Designing a minibinder against a restriction endonuclease

The target is a restriction endonuclease from Bacillales, a type of enzyme that cuts DNA, and the sequence shown may be just one domain of it.

Target sequence: MSRQYNRELELKERFNRFIADKITGTAEDYYSRLSVEDFEDIKTTLKDIHNIITYKTTIRFIEWVSDRFPYVKENYQVYLDQVLGTRPNDNGFDLIVTGEVNIIAEIKCNKPINNGYKFGPQQKNGLIKDIRGLLEGKSKVKSIDPAVAFKFLVIYDFGDHTLLAAQHLIKNLSTDIKDKVKIHEDNIELTLDSVYIVFIK

The starting binder has 83 residues: MEIEPDFSGDDEEKFKAIIREVLKEIKEKGYTPVRLRLYLFKRKDEDLYIVLARVRDNETGKISELFYQYKRKLTEEERRRRR

Folding the sequences together gives this model.
């Protein structure tokens, strides 16, 4: 016999399961402890989740770069501090390295749609905008010439299909930029001519 | 890092001098070169020579990326011709 739909029971079960599985490790009735005001406070706090994911992804990318570029490893704290001081939605690049190496990067943490097999239209347009900014420069960023920098488009890896979503993106790029965008692999030559897509977990 | 290569001769000879110094430094740092890639950017006021060096650490075997850059300031005569 199938259980009849009960909206409150469905909401309670999903909420309590999430809290137990991801936060506390204990199965309890968290839903029933909270008022409407408490749920509003949770909603307000969670507005920062995208920024938290982007910040953590950027930190892991600095580690990724430091493993490959001795200059960045020697100056790790400088670039960590740069990320700590950067406001969300600044018109600059998410990471800028100058000095004994030139590196620019953009970080994207949007979850692909269709079970992760492709990016949605807004996500795609944002990724293309970032690729063009990495290749051509940004009018408000004068500290670095993109032509003489390594260029990275950093994508948070939401699962097995993120690679397929990136391949689909590249396949559908306009011809003027398609050949300048590559998925990074350890055996691939890093050049100043291309944007390299890096997946960070 | 700055490189002070011999700039007597054409662009090919200038790169040969730069490459000799880059390879010397790579060896002194305990690396083995895996790949070098060369760029020359001819700008309004300077020539910019870049060597991208993918290297292997002789002790750890770890692959790293080094970046070498040298700027040659143009003379007044060269700036006029480039404009």
């Amino acid at each position: 016999m199938s259980r009849q739909y009960n909206r409150e029971l469905e909401l309670k079960e999903r909420f309590n399961r999430f809290i137990a599985d991801k936060i506390t490790g204990t199965a309890e009735d968290y839903y029933s402890r909270l008022s409407v005001e408490d749920f509003e406070d949770i909603k307000t706090t969670l507005k920062d989740i995208h920024n938290i994911i982007t910040y953590k992804t950027t930190i892991r990318f600095i580690e990724w770069v430091s493993d490959r570029f001795p200059y960045v490893k020697e100056n790790y704290q400088v670039y960590l501090d740069q990320v700590l001081g950067t406001r969300p939605n600044d018109n600059g690049f998410d990471l800028i390295v100058t000095g004994e190496v030139n590196i620019i990067a953009e970080i994207k943490c949007n979850k692909p749609i269709n079970n992760g097999y492709k990016f949605g239209p807004q996500q795609k347009n944002g990724l293309i905008k970032d690729i063009r900014g990495l290749l051509e420069g940004k009018s408000k960023v004068k500290s670095i010439d993109p032509a003489v920098a390594f260029k990275f488009l950093v994508i948070y890896d939401f699962g097995d299909h993120t690679l397929l979503a990136a391949q689909h993106l590249i396949k559908n790029l306009s011809t003027d930029i398609k050949d300048k965008v590559k998925i990074h692999e350890d055996n691939i030559e890093l050049t100043l001519d291309s944007v390299y897509i890096v997946f960070i977990k | 890092m700055e490189i002070e290569p011999d700039f007597s001769g054409d662009d090919e000879e200038k790169f040969k001098a730069i490459i000799r110094e880059v390879l010397k430094e790579i060896k002194e740092k305990g690396y083995t070169p895996v790949r070098l890639r060369l760029y020359l950017f001819k700008r309004k006021d300077e020539d910019l020579y870049i060597v991208l060096a993918r290297v292997r650490d002789n002790e750890t075997g770890k692959i790293s990326e080094l970046f070498y850059q040298y700027k040659r300031k143009l003379t007044e005569e060269e700036r006029r011709r480039r404009r």

The site on the target spans a helical stretch around Asp67, Arg68, Pro70 and Lys73, loops bearing Val101, Asp145 and Val148, the strand residue Phe150, and a loop from Asp186 to Asp193. The binder faces it mainly with its second, third and fourth strands. Every structure and verdict on binding here comes from computation, not from experiment. Each step mutates the current lead, the best design so far, and is compared with it.

What happens if the binder's leucine 52, on the third strand, is changed to valine? The mutation is predicted to be damaging. Leu52 rests against the target's Phe150, Thr191 and Leu192, whereas the shorter valine reaches only Phe150. The binder's Tyr39 also loses its hydrogen bond to the target's Asp193. Valine probably lacks the reach for this spot, and the starting design remains the current lead.

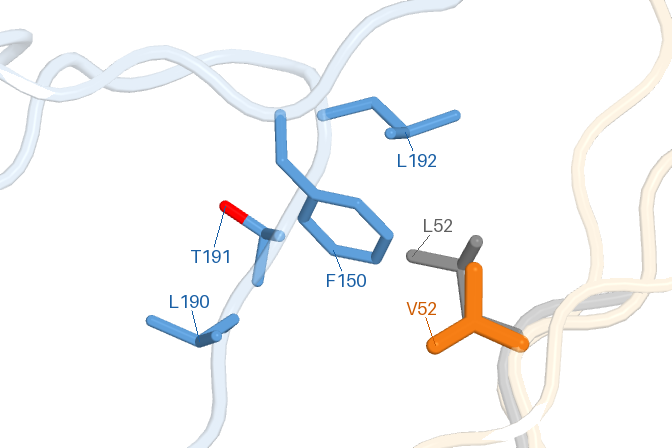
Leucine 52 to valine, with the old side chain in gray, the new one in orange, and the target's Phe150, Leu190, Thr191 and Leu192 in blue. These views use one predicted model apiece and draw its polar contacts as dashes; the text counts only contacts that most of the models share.

How does the binder fare with lysine 62 to arginine and phenylalanine 67 to serine, both on the fourth strand? The pair is computed to be strongly unfavorable. In the current lead, Lys62 hydrogen-bonds to the backbone of the target's Asp67, and Phe67 lies against the target's Glu100 and Val101. The variant has no reliably modelled placement. Losing the aromatic ring is a plausible cause, but the two mutations cannot be separated, and both are dropped.

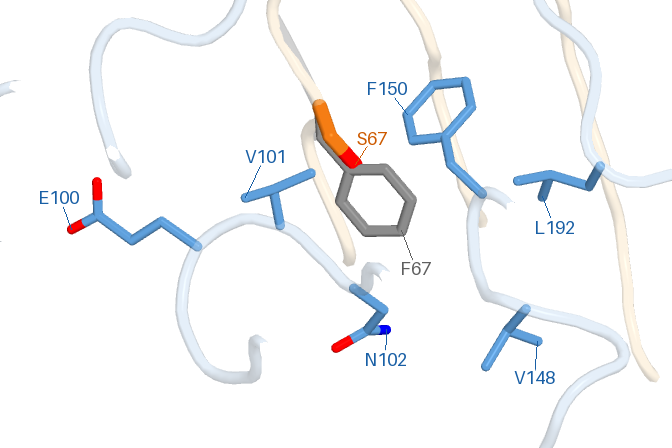
Phenylalanine 67 to serine, with the variant laid onto the earlier design's pose, near the target's Glu100, Val101, Val148, Phe150 and Leu192.

What about arginine 37 to histidine with phenylalanine 41 to serine, on the second strand? This step is predicted to be severely damaging. The binder's Arg37 forms a salt bridge with the target's Glu189, while Phe41 covers the target's Ala147, Val148 and Leu192. Histidine is shorter and mostly uncharged, and serine offers little nonpolar surface, so either could explain why the position of the binder becomes uncertain. Neither is kept.

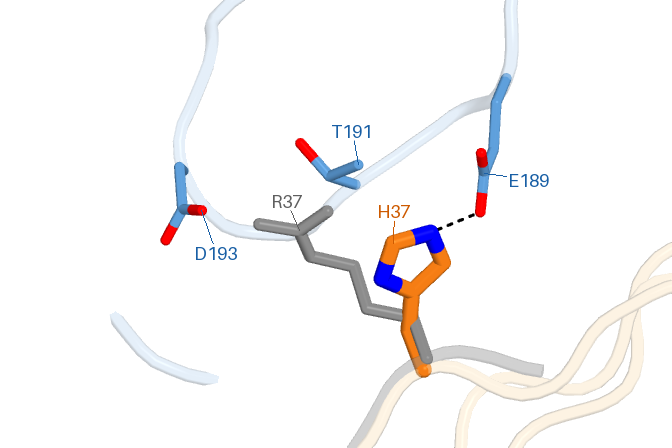
Arginine 37 to histidine, shown with the target's Glu189, Thr191 and Asp193.

What follows from serine 64 to aspartate, on the binder's fourth strand? The result is computed to be highly unfavorable. Both side chains touch the target's Pro70, and the only contact lost is between the binder's Phe41 and the target's Leu192. That hardly explains so large a decline, though a negative charge may sit poorly near the target's Asp67. Serine stays.

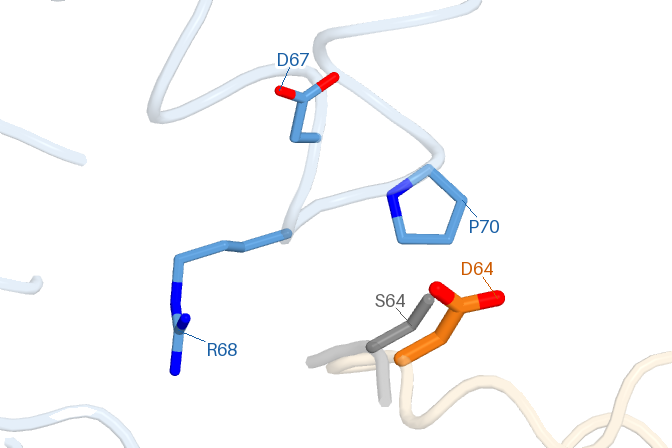
Serine 64 to aspartate, beside the target's Asp67, Arg68 and Pro70.

And if the binder's leucine 52 is changed to aspartate? This is predicted to be very damaging, and no dependable binding arrangement emerges. A carboxylate in leucine's place would have to shed water next to the target's Phe150 and Leu192, which likely costs a great deal. The current lead is unchanged.

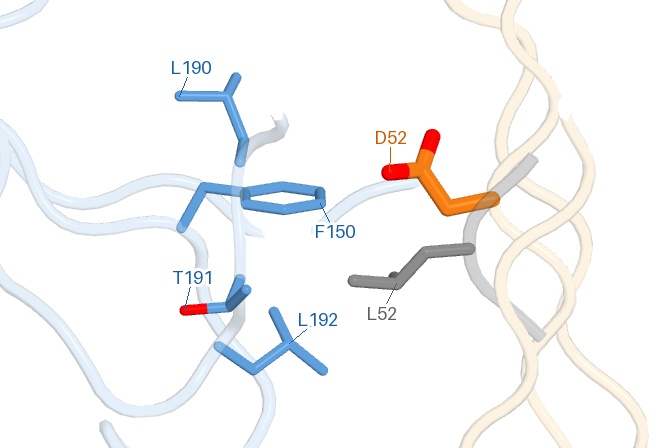
Leucine 52 to aspartate, with the target's Phe150, Leu190, Thr191 and Leu192.

What does glutamate 65 to tyrosine do on the binder's fourth strand? It is predicted to be advantageous. Like glutamate, tyrosine makes a backbone-to-backbone hydrogen bond with the target's Arg68 and lies against Phe69 and Leu190, but it adds a hydrogen bond to the Leu190 backbone. An aromatic ring with a polar tip plausibly suits these greasy neighbors better than an acid does. Although the binder's Phe41 and Leu52 slip away from the target's Leu192, Phe67 now meets it. The Tyr65 design becomes the current lead.

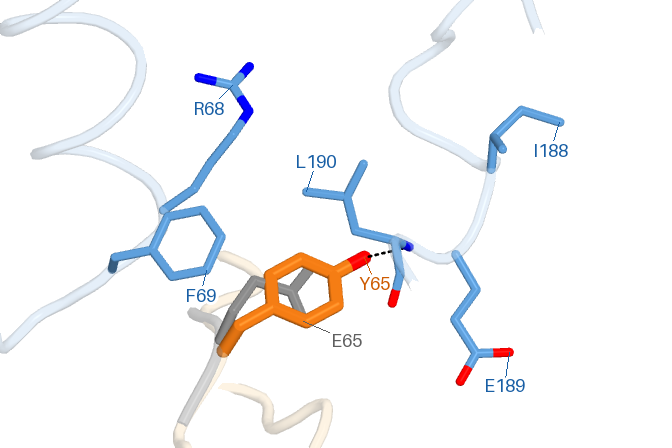
Glutamate 65 to tyrosine, among the target's Arg68, Phe69, Ile188, Glu189 and Leu190.

Where does arginine 35 to threonine, on the second strand, leave the binder when paired with serine 64 to tryptophan? The combination is predicted to be tolerated, with no clear gain. Thr35 trades a salt bridge to the target's Glu189 for a hydrogen bond. Trp64 spreads over the target's Asp67, Arg68, Phe69, Pro70 and Lys73, where serine meets only Pro70. A loss and a gain may be cancelling, and the pair is not adopted.

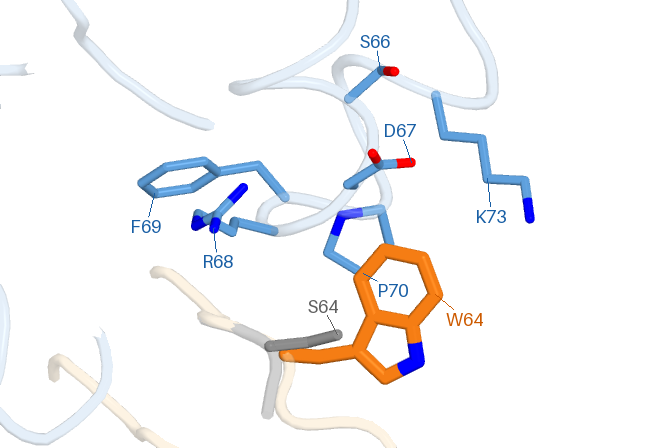
Serine 64 to tryptophan, with the target's Ser66 through Pro70 and Lys73.

What if serine 64 to tryptophan comes with proline 5 to glycine, in a binder loop? This version is computed to be favorable. Trp64 covers the same broad patch, the binder's Lys62 gains a salt bridge to the target's Asp67, and Arg35 is retained. Neither proline nor glycine at position 5 steadily touches the target, so the large indole ring is the likelier source of the gain, though it is never tried alone. Both mutations join Tyr65 in the current lead.

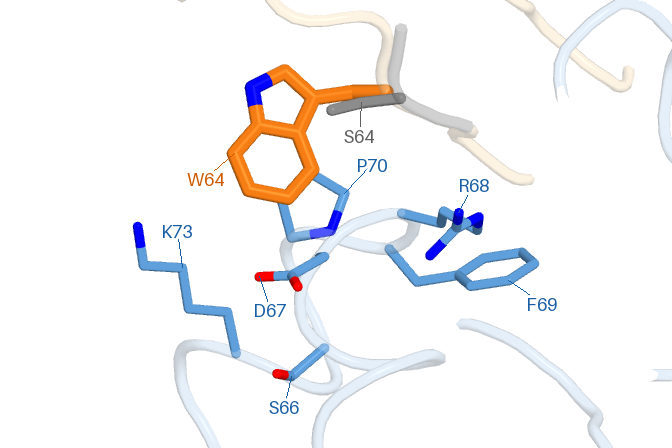
Serine 64 to tryptophan in the Gly5 variant, with the target's Ser66 through Pro70 and Lys73.

How does leucine 52 to asparagine play out in this binder? It is predicted to be tolerated, coming out about level. Asn52 gives up the target's Thr191 but keeps Phe150 and hydrogen-bonds to the backbone of Leu190. A neutral amide may repay lost packing in a way that valine and aspartate cannot, although those were tried on an earlier design. Leucine is retained.

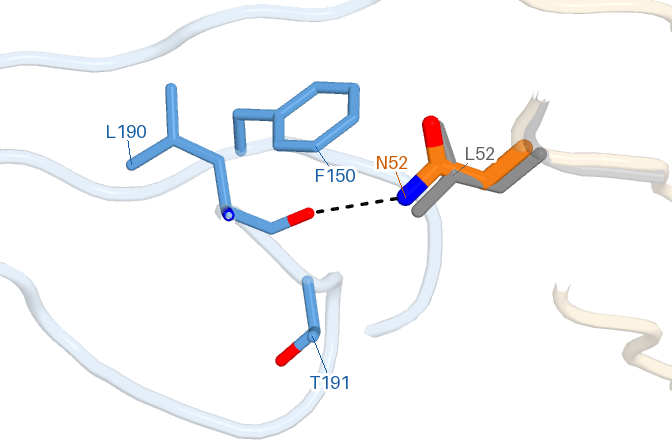
Leucine 52 to asparagine, near the target's Phe150, Leu190 and Thr191.

What comes of changing the binder's tryptophan 64 to serine and tyrosine 65 to glutamate? The double reversal is computed to be sharply unfavorable. Ser64 reaches only the target's Pro70. Glu65 keeps the backbone bond to the target's Arg68 and contact with Phe69, but lets go of Leu190. Since Gly5 is still present, the aromatic pair appears to carry the improvement, and it stays.

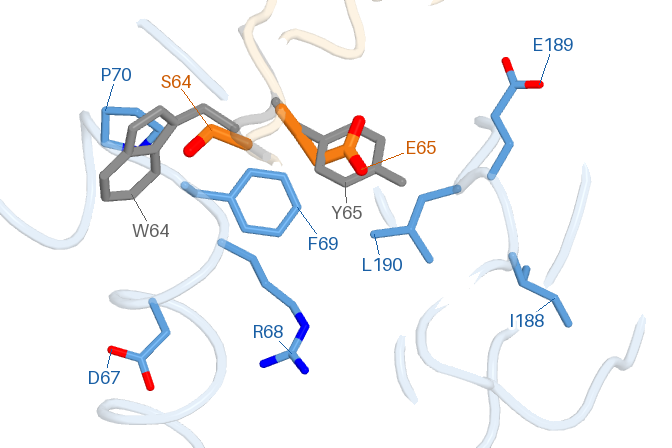
Tyrosine 65 to glutamate and tryptophan 64 to serine, with the target's Asp67 through Pro70 and Ile188 through Leu190.

What is the effect of tyrosine 39 to arginine, on the second strand, with phenylalanine 67 to valine? Together they are computed to be roughly neutral. The binder's Tyr39 hydrogen-bonds to the target's Leu192 backbone and Asp193, and arginine substitutes a salt bridge to Asp193. Val67 still meets the target's Val101 and exchanges Leu192 for Phe150. Each replacement seems to fill a similar role, but the current lead stands.

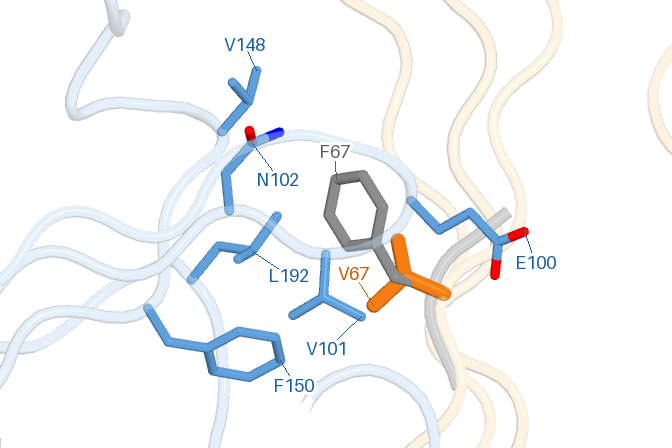
Phenylalanine 67 to valine, with the target's Glu100, Val101, Asn102, Val148, Phe150 and Leu192.

Does alanine 17 to lysine, in the binder's first helix, change anything? The mutation is predicted to be tolerated, making no real difference. Neither side chain has a lasting contact with the target, which probably explains the indifference. It is not carried forward.

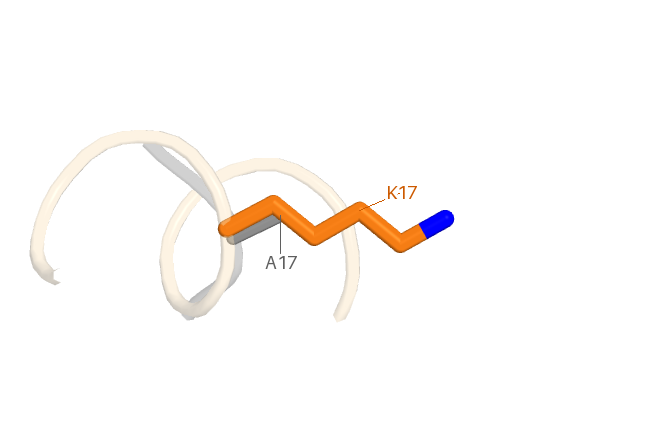
Alanine 17 to lysine, with no target residue close enough to be drawn.

How do arginine 37 to alanine and tryptophan 64 to tyrosine affect the binder? They are predicted to be damaging. Ala37 forfeits the salt bridge to the target's Glu189 and the contact with Thr191. Tyr64 still covers the target's Asp67, Arg68 and Pro70 but misses Phe69 and Lys73. Either loss could be responsible, and both mutations are discarded.

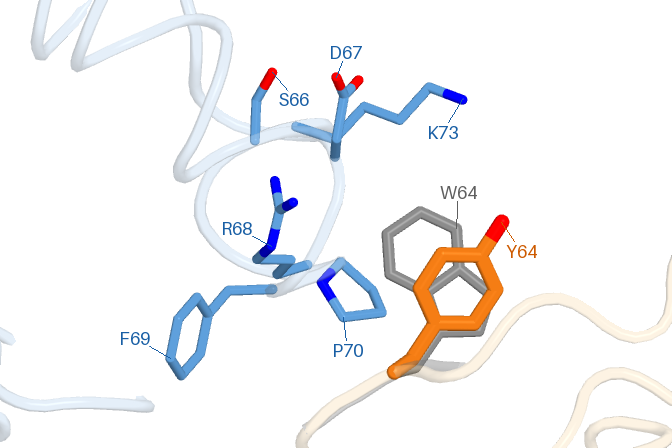
Tryptophan 64 to tyrosine, with the target's Ser66 through Pro70 and Lys73.

What about the binder's arginine 35 to tyrosine with tyrosine 39 to phenylalanine? The pair is computed to be markedly unfavorable. Tyr35 touches the target's Glu189 without a charge to pair with it, and the binder's Arg37 loses its salt bridge there too, though Arg54 gains one. Phe39, lacking a hydroxyl, makes no hydrogen bond to the target's Leu192 or Asp193. Disrupting this polar network probably accounts for the decline, and the current lead holds.

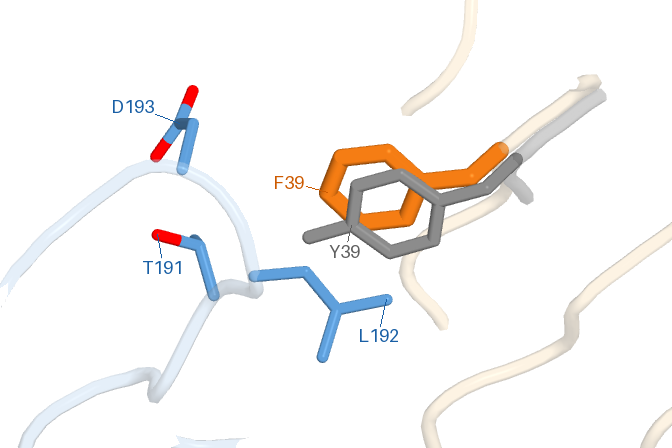
Tyrosine 39 to phenylalanine, beside the target's Thr191, Leu192 and Asp193.

What happens with phenylalanine 41 to valine and leucine 52 to glutamine in the binder? This step is predicted to be damaging. Val41 only grazes the target's Asp145 and Val148, whereas phenylalanine sits against Ala147 and Val148. Gln52 keeps the target's Phe150 and hydrogen-bonds to the backbones of Leu190 and Leu192. Because an amide is accepted at 52 in the asparagine variant, the smaller residue at 41 is the likelier cause, though this is not isolated. Neither mutation is kept.

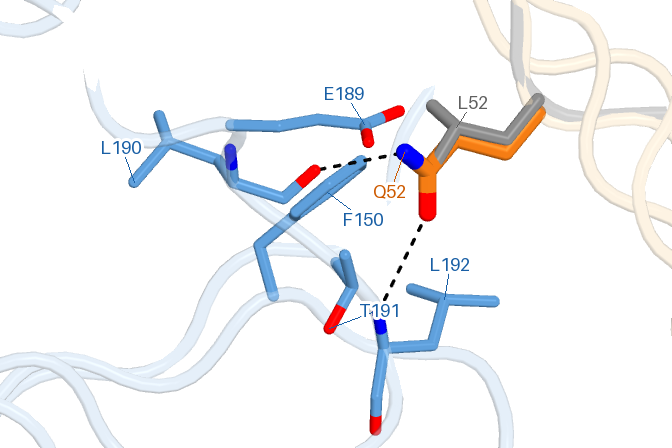
Leucine 52 to glutamine, with the target's Phe150 and Glu189 through Leu192.

The best design overall carries proline 5 to glycine, serine 64 to tryptophan and glutamate 65 to tyrosine. It is predicted to be far better than the start, with a confidently modelled interface.

Its sequence is: MEIEGDFSGDDEEKFKAIIREVLKEIKEKGYTPVRLRLYLFKRKDEDLYIVLARVRDNETGKIWYLFYQYKRKLTEEERRRRR

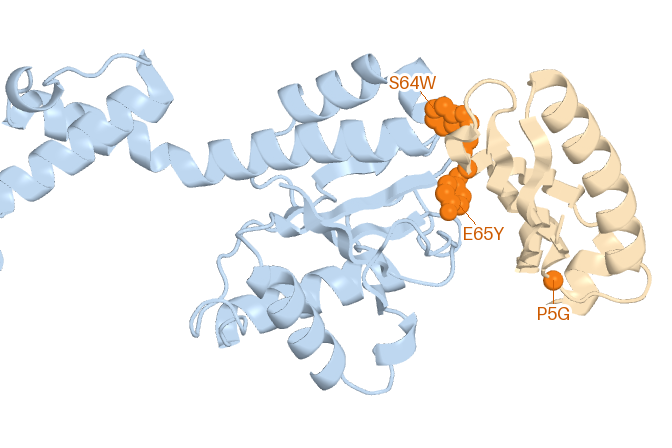
The whole final complex, with the target in pale blue, the binder in pale orange and the side chains that differ from the start as orange spheres.

The predictions favor large aromatics on the binder's fourth strand: tryptophan at 64 to cover the target's Asp67 to Pro70 and Lys73, and tyrosine at 65 to reach Phe69 and Leu190. They also favor nonpolar side chains at binder positions 41, 52 and 67, facing the target's Val148, Phe150 and Val101, though a neutral amide can serve at 52. The target's acidic residues appear to want arginines at binder positions 35 and 37 for Glu189, and tyrosine or perhaps arginine at 39 for Asp193. The computed results argue against aspartate at 52 or 64 and valine at 52. Less certainly, since these mutations come in pairs, they also argue against small residues at 41, serine at 67, and removing the polar groups at 37 and 39.